# Editing a helical minibinder against an LPS-assembly lipoprotein

The target is an LPS-assembly lipoprotein from Paracoccaceae, and the binder is a 91-residue miniprotein. All structures and binding effects described here are computed predictions, not measurements.

Target sequence: MWLSSRRGFLSAALALAGCGLTPVMEPSSQQLYNQVLIQAPVNRAEYELVRNLEAQLGGAKSARFALHYELKVTEDNIVVSAAQEISRYSLVGELEYSLLDNNGAILTHQSAKSFTGYSATGTTVATQRAQRDAYDRLMVILAKQVSTALLTLDLP

Starting design: RTLLQQLQQLLIQLQRASRTKRKQQKKTPKKGIRVLRRRRRRSRRRRRQLRRLERILEILLKQMEQNPESSTEEQQEQVLEIMLMAIIIIA

Co-folded model of the target and the binder:
Amino acid sequence: MWLSSRRGFLSAALALAGCGLTPVMEPSSQQLYNQVLIQAPVNRAEYELVRNLEAQLGGAKSARFALHYELKVTEDNIVVSAAQEISRYSLVGELEYSLLDNNGAILTHQSAKSFTGYSATGTTVATQRAQRDAYDRLMVILAKQVSTALLTLDLP
Amino acid sequence: RTLLQQLQQLLIQLQRASRTKRKQQKKTPKKGIRVLRRRRRRSRRRRRQLRRLERILEILLKQMEQNPESSTEEQQEQVLEIMLMAIIIIA
């Protein structure tokens, strides 16, 4: 007559292994915030893009990462109505970007794409204001897509 | 939820509209050649506009698939822009 002397102990060991091996996962937002040096802008659209990216990622105080990008904006006339003298334009933004570590290794390379629209009605000044507003709105959208993708990234 | 389905149905409608009627152009000239040539040019321009709108709608649908919980003000404006352009082109 014997008893299962060590089976209860083995079950306790398995439970300990599960609890003791819980990985310490840092969210990428904690690793990236204030740690990303964003490529310097050279035009107004890139300036608005960078401003919105800094609002999401914080300013680089001691950069451990670099963010490089290439922005292309295409404008198409979608609709022209001669009867109502209305032209609708679409701005499509394509943004290629790479996050690099402090050794220059590429951690990710991705793209973001979105669009905004505006109308050419009324005066030339009103149309220029509408176009500028559509550009600014497009940069907000692209910056949010980039920051969301980076903040959900698995970093080592 | 039903918004995504409505946009997908709009895409199907745009695809049908942009790709139809190419074969009717090679036909018999029952009317004056200048009238038929102008009618063909307007049809080609409308189909081009519909294809451009189709591409923009595809961008929005991909955006919504990647971020299904992002019902933002920007997304609502994008939906309105697509709907407005579709109404103007089709009318």
């Amino acid at each position: 007559m014997w008893l299962s002397s060590r089976r209860g102990f083995l079950s306790a060991a398995l439970a300990l292994a599960g609890c003791g091996l819980t990985p310490v996962m840092e969210p990428s937002s904690q690793q990236l915030y204030n740690q990303v040096l964003i490529q310097a802008p050279v035009n107004r659209a890139e300036y608005e893009l960078v401003r919105n990216l800094e609002a999401q990622l914080g300013g680089a105080k001691s950069a451990r990462f670099a963010l490089h990008y290439e922005l292309k904006v295409t404008e198409d006339n979608i609709v022209v109505s001669a009867a109502q003298e209305i032209s609708r334009y679409s701005l499509v933004g394509e943004l290629e970007y790479s996050l690099l570590d402090n050794n220059g290794a590429i951690l990710t390379h991705q793209s973001a794409k979105s669009f905004t629209g505006y109308s050419a009605t009324g005066t030339t000044v009103a149309t220029q204001r509408a176009q500028r507003d559509a550009y600014d709105r497009l940069m907000v959208i692209l910056a949010k897509q980039v920051s969301t993708a980076l903040l959900t990234l698995d970093l080592p | 939820r039903t918004l995504l389905q409505q946009l997908q149905q709009l895409l199907i409608q745009l695809q049908r509209a942009s790709r139809t009627k190419r074969k009717q152009q090679k036909k018999t000239p029952k009317k004056g050649i200048r009238v038929l040539r102008r009618r063909r040019r307007r049809s080609r321009r409308r189909r081009r506009q519909l294809r451009r709108l189709e591409r923009i709608l595809e961008i929005l649908l991909k955006q919504m698939e990647q971020n299904p919980e992002s019902s933002t003000e920007e997304q609502q404006e994008q939906v309105l822009e697509i709907m407005l352009m579709a109404i103007i082109i089709i009318a």

The starting design lays helices 2 and 3 against the target's strands and a neighbouring helix. Binder I56, I59, L60, Q78 and I82 gather around target F115, while binder Q49, R52 and M85 meet target I78. Binder E74, E77 and E81 form salt bridges with target K144, R137 and R88, respectively.

Each step edits the current lead, initially this design, and is compared with it. Edited positions always belong to the binder.

## Helix 2 and the target's strands

Step 1 pairs I59Y with L84V. I59 rests against target V92, K113, S114 and F115, and L84 on helix 3 touches target R88. Following these edits, the binder is predicted to bind far more weakly. No reliable pose emerges. Tyrosine may be too bulky for the space isoleucine fills, though either edit could be responsible.

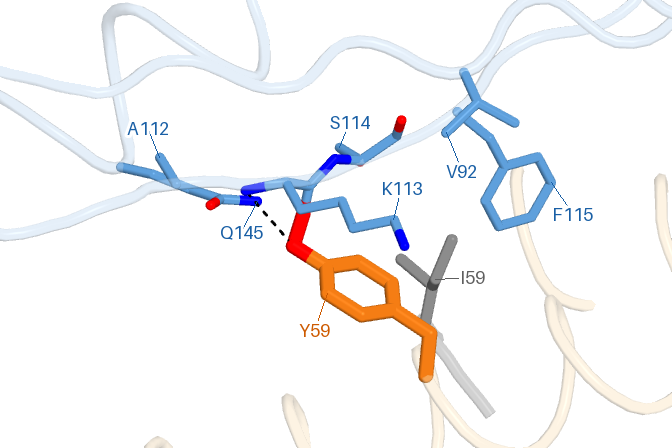
I59Y near target V92, K113, S114 and F115, with the old side chain gray, the new one orange and target residues blue. Throughout, dashed lines are the polar contacts of just the one model drawn; only those that persist from model to model count as bonds in the text.

Step 2 combines R52K, I59V and E81Y. R52 lies against target D76 and I78 and hydrogen-bonds to the N77 backbone, I59 sits beside target F115, and E81 pairs with target R88. The computed binding call is a large weakening. The binder cannot be placed with confidence. Tyrosine cannot keep the salt bridge and valine offers less packing surface, so the costs may add up.

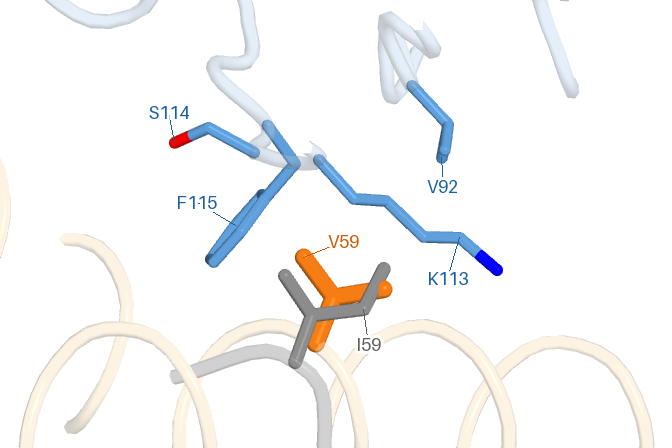
I59V beside target V92, K113, S114 and F115.

Step 3 makes Q63T and L84K. Q63 hydrogen-bonds to target S114 and Q145, and L84 touches target R88. In the prediction, this variant seems to bind less strongly than the current lead. The pose shifts: T63 contacts target S114 and F115 without those hydrogen bonds, K84 finds no stable partner, and I56 leaves target F115. Threonine is probably too short to replace glutamine, and lysine may be repelled by target R88.

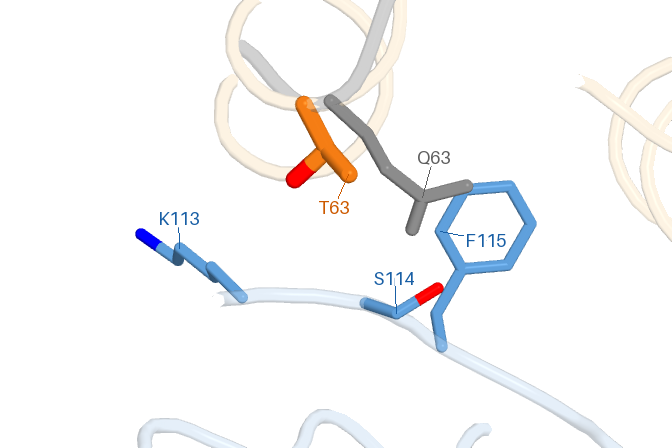
Q63T near target K113, S114 and F115, with the old binder laid onto the new pose.

Step 4 introduces R52Y and I59F, replacing the arginine along target D76 to I78 and the isoleucine between target V92 and F115. Predicted binding deteriorates sharply, and no dependable pose remains. As in step 1, a ring at position 59 may crowd the strands, but its effect cannot be separated from that of the other edit.

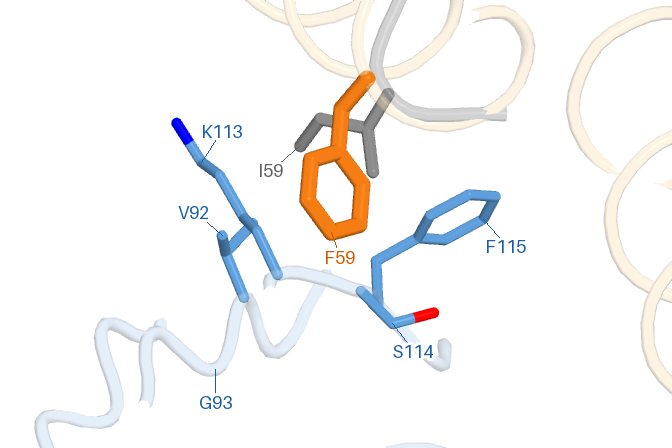
I59F near target V92 and F115, with the variant laid onto the earlier design's pose.

Step 5 tries I56Q with L84V. I56 spans target I78 and F115, and L84 leans on target R88. With these edits, the binder is expected to bind more weakly. Q56 keeps target F115 and hydrogen-bonds to S90 but loses I78, while V84 has no lasting contact. The new bond probably does not repay placing a polar amide among hydrophobic groups. Since L84V retains a pose here, I59Y becomes the likelier cause of its loss in step 1.

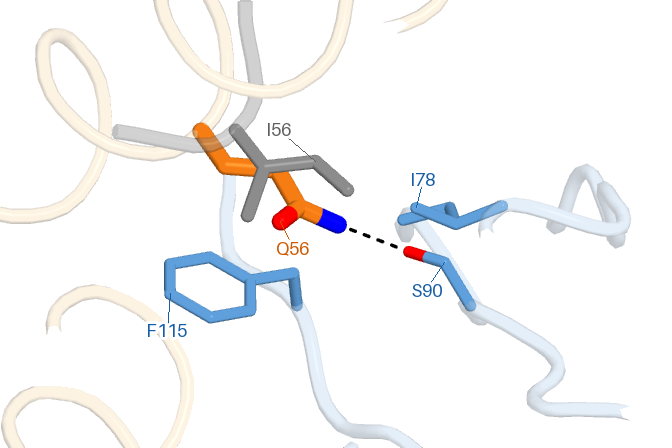
I56Q among target I78, S90 and F115.

Step 6 combines R52I, I56L and E77R. R52 runs along target D76 to I78, I56 touches target I78 and F115, and E77 pairs with target R137. The modelled call is improved binding, so all three edits enter the current lead. I52 packs against target D76 and I78, and L56 against target S90 and F115. Binder R48 now forms a salt bridge with target D76 and takes over the N77 backbone bond. R77 puts like charge near target R137, and E74 loses its bridge to target K144. Better hydrophobic fit and the recruitment of R48 plausibly outweigh these costs, though no edit is isolated.

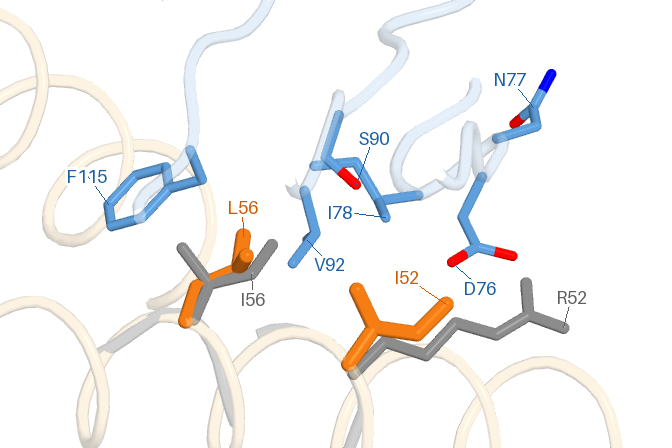
R52I and I56L against target D76, I78, S90 and F115.

Step 7 makes I59V and L60F. Both original residues touch target F115, and I59 also reaches target V92, K113 and S114. The variant appears to bind less strongly in the model. V59 loses target V92, while F60 finds no partner beyond F115. Removing a methyl group may leave a gap that the neighbouring ring does not fill.

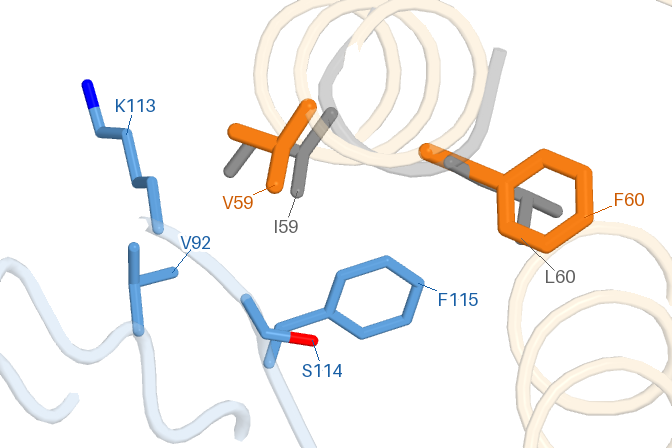
I59V and L60F beside target V92, K113, S114 and F115.

## Helix 3 and its neighbours

Step 8 brings together I59S, N67F and E74K. I59 covers target V92 and F115, loop residue N67 grazes target T148, and E74 touches target I141 and pairs with R137. Computed binding deteriorates greatly, leaving no trustworthy pose. Serine gives up hydrophobic bulk and lysine faces a positively charged target helix, and either could be disruptive.

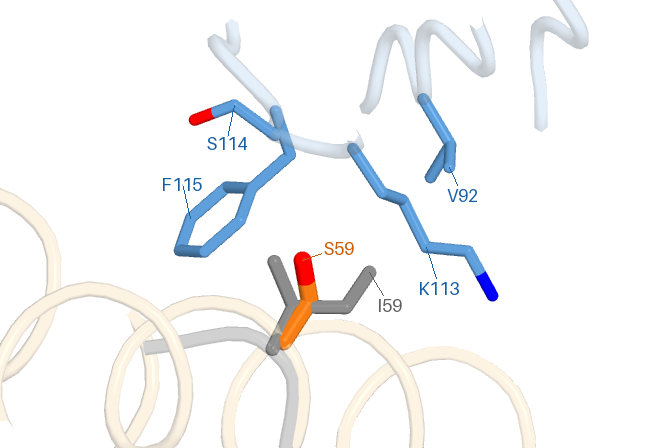
I59S near target V92 and F115, with the variant laid onto the earlier design's pose.

Step 9 pairs L61I with M85L. L61 has no regular target contact, and M85 rests on target I78. Following these edits, the binder is predicted to bind more strongly, and both are carried forward. L85 touches target I78 and R88, and L84 regains R88, although E74 loses its bridge to target R137. Branched leucine may fit here more snugly than flexible methionine. I61 stays off the interface, but an indirect contribution remains possible.

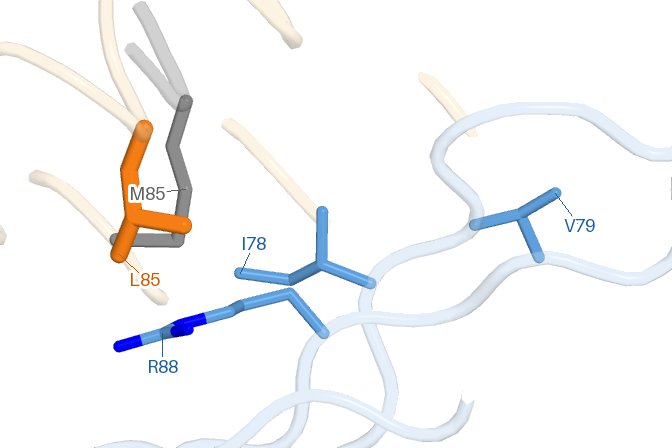
M85L near target I78, V79 and R88.

Step 10 makes L56V and L85E. L56 contacts target F115, and L85 lies against target I78 and R88. The predicted call is much weaker binding. V56 still touches target F115, but E85 trades both partners for target V79. Binder I59 also loses target V92, and L84 loses target R88. A charge at position 85 probably suits this hydrophobic contact poorly, and the smaller valine may loosen packing further.

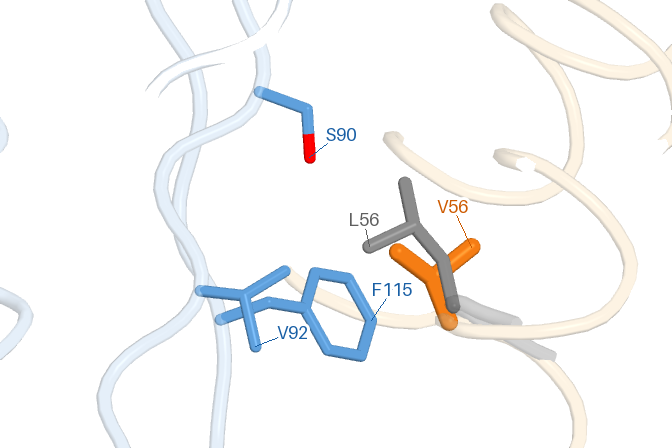
L56V near target S90, V92 and F115.

Step 11 tries Q66K and E74D. Q66 on helix 2 has no settled partner, while E74 touches target I141 and, in the current lead, pairs with K144 again. The variant seems, by prediction, to bind about as strongly, and the lead is kept. D74 preserves both contacts, suggesting that either acid can reach. K66 hydrogen-bonds to the target S111 backbone and R55 pairs with target E94, without evident benefit.

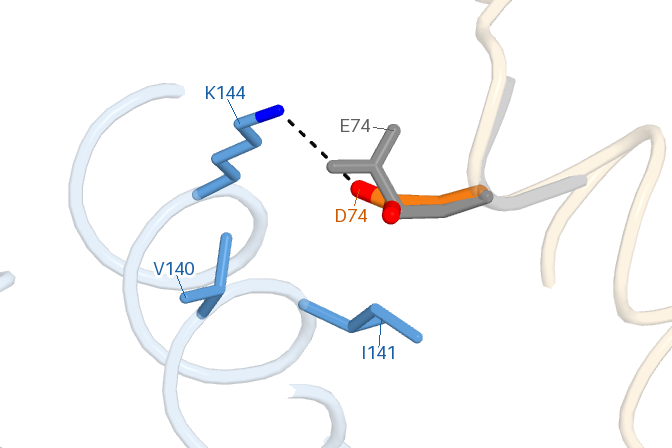
E74D beside target V140, I141 and K144.

Step 12 combines E74D, L80A and I82V. E74 meets target I141 and K144, L80 makes no consistent contact, and I82 touches target F115. Expected binding remains comparable, so nothing is carried forward. D74 and V82 keep the same partners, and A80 stays clear of the target. These smaller side chains apparently preserve the chemistry needed.

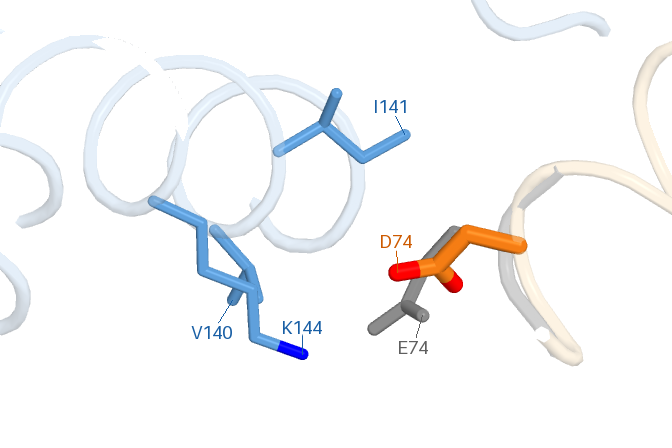
E74D with target V140, I141 and K144.

## The patches around target I78 and F115

Step 13 introduces I52K, I59W and L84F. I52 contacts target D76 and I78, I59 fits between target V92 and F115, and L84 touches target R88. After these edits, the binder is modelled to bind more weakly. It adopts a different pose, with K52 along target I78 to V80, W59 against target S90, V92 and F115, and F84 out of steady contact. The large rings may be hard to accommodate in the earlier arrangement.

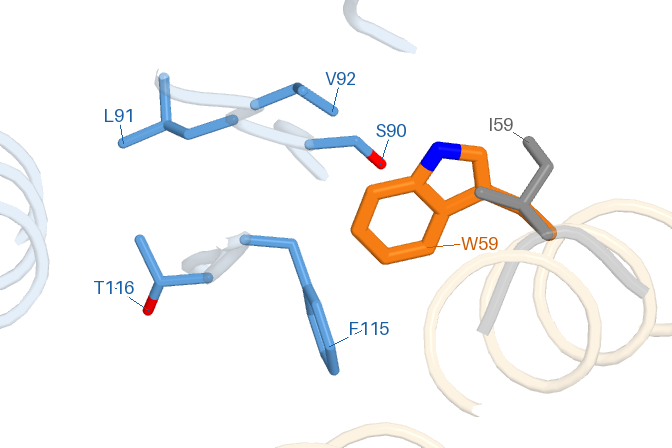
I59W near target S90, V92 and F115, with the old binder laid onto the new pose.

Step 14 pairs R45Y with I89W. R45 touches target V79, and I89 touches target I78. The computed call is essentially unchanged binding, and the lead stands. Y45 only brushes target N77 and V80, while W89 hydrogen-bonds to the target I78 backbone. New salt bridges appear, but I59 loses target V92 and L84 loses target R88. The gains and losses may cancel, and these peripheral positions seem to have room for rings.

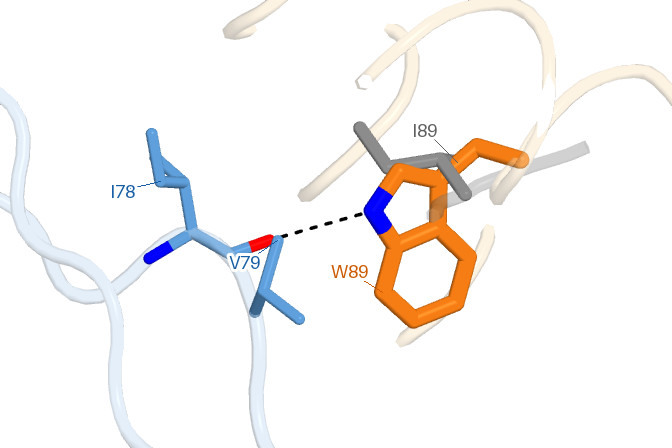
I89W beside target I78 and V79.

Step 15 makes Q49S and R77E. Q49 lies against target I78, and R77 just reaches target R137. Predictions suggest that this variant binds about as strongly as the current lead, which stays in place. S49 retains target I78, and E77 restores the original salt bridge to target R137. That bridge may be worth little, or Q49S may offset it.

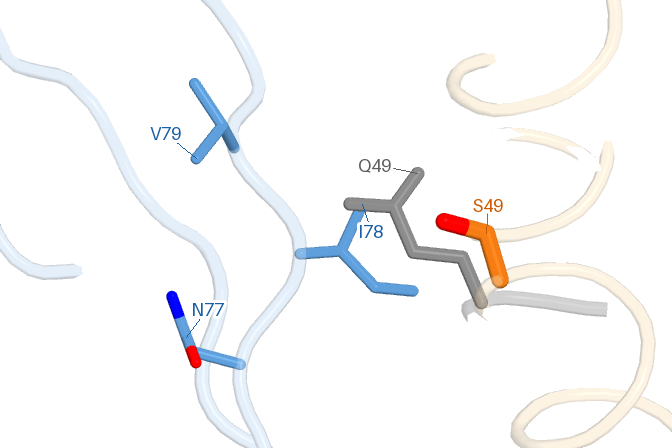
Q49S near target N77, I78 and V79.

Step 16 combines L56Y and E81R. Both original residues touch target F115, and E81 also pairs with target R88. Predicted binding deteriorates steeply, and no credible pose is found. Tyrosine may overfill position 56, while arginine replaces attraction to target R88 with repulsion.

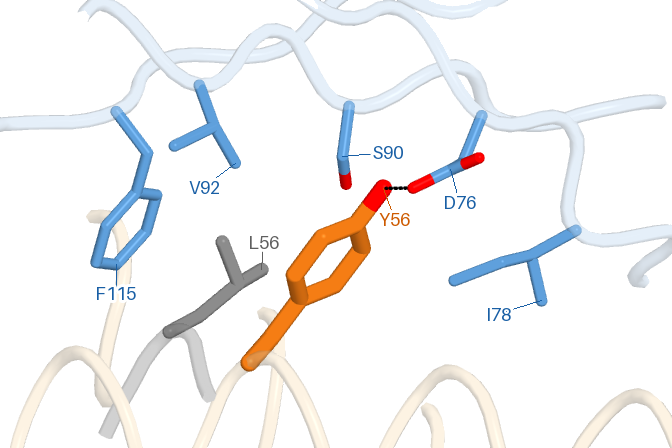
L56Y near target I78, S90, V92 and F115.

## What the target wants from a binder

The best design is the lead from step 9, carrying R52I, I56L, L61I, E77R and M85L. Its interface is confidently modelled, and it is predicted to bind far better than the start.

Final design: RTLLQQLQQLLIQLQRASRTKRKQQKKTPKKGIRVLRRRRRRSRRRRRQLRILERLLEILIKQMEQNPESSTEEQQRQVLEIMLLAIIIIA

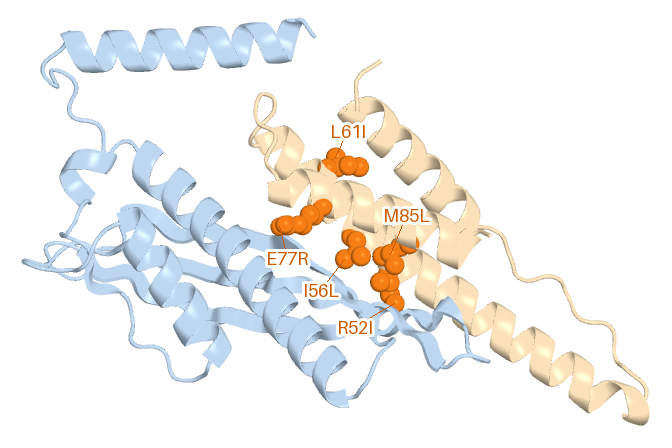
The whole final complex, with the target pale blue, the binder pale orange and side chains that differ from the start as orange spheres.

The predictions favor medium-sized aliphatic side chains over the target's strands: binder L56, I59, L60 and I82 around target F115, and binder I52, L84 and L85 along target I78 and R88. Every variant that replaces I59 or L84 fares worse, although always with other edits present.

Around that core, they favor binder Q63 and Q78 hydrogen-bonding to target S114, an acid at binder position 74 facing target K144, binder E81 facing target R88, and binder R48 and R55 facing target D76. Binder positions 45, 49, 66, 77, 80 and 89 appear more tolerant, and valine can serve at 82.

The changes to avoid, judging from these combined edits, are rings or smaller side chains at binder position 59, polar or differently sized residues at 56, a shortened side chain at 63, an acid at 85, and positive charge at 74, 81 or 84.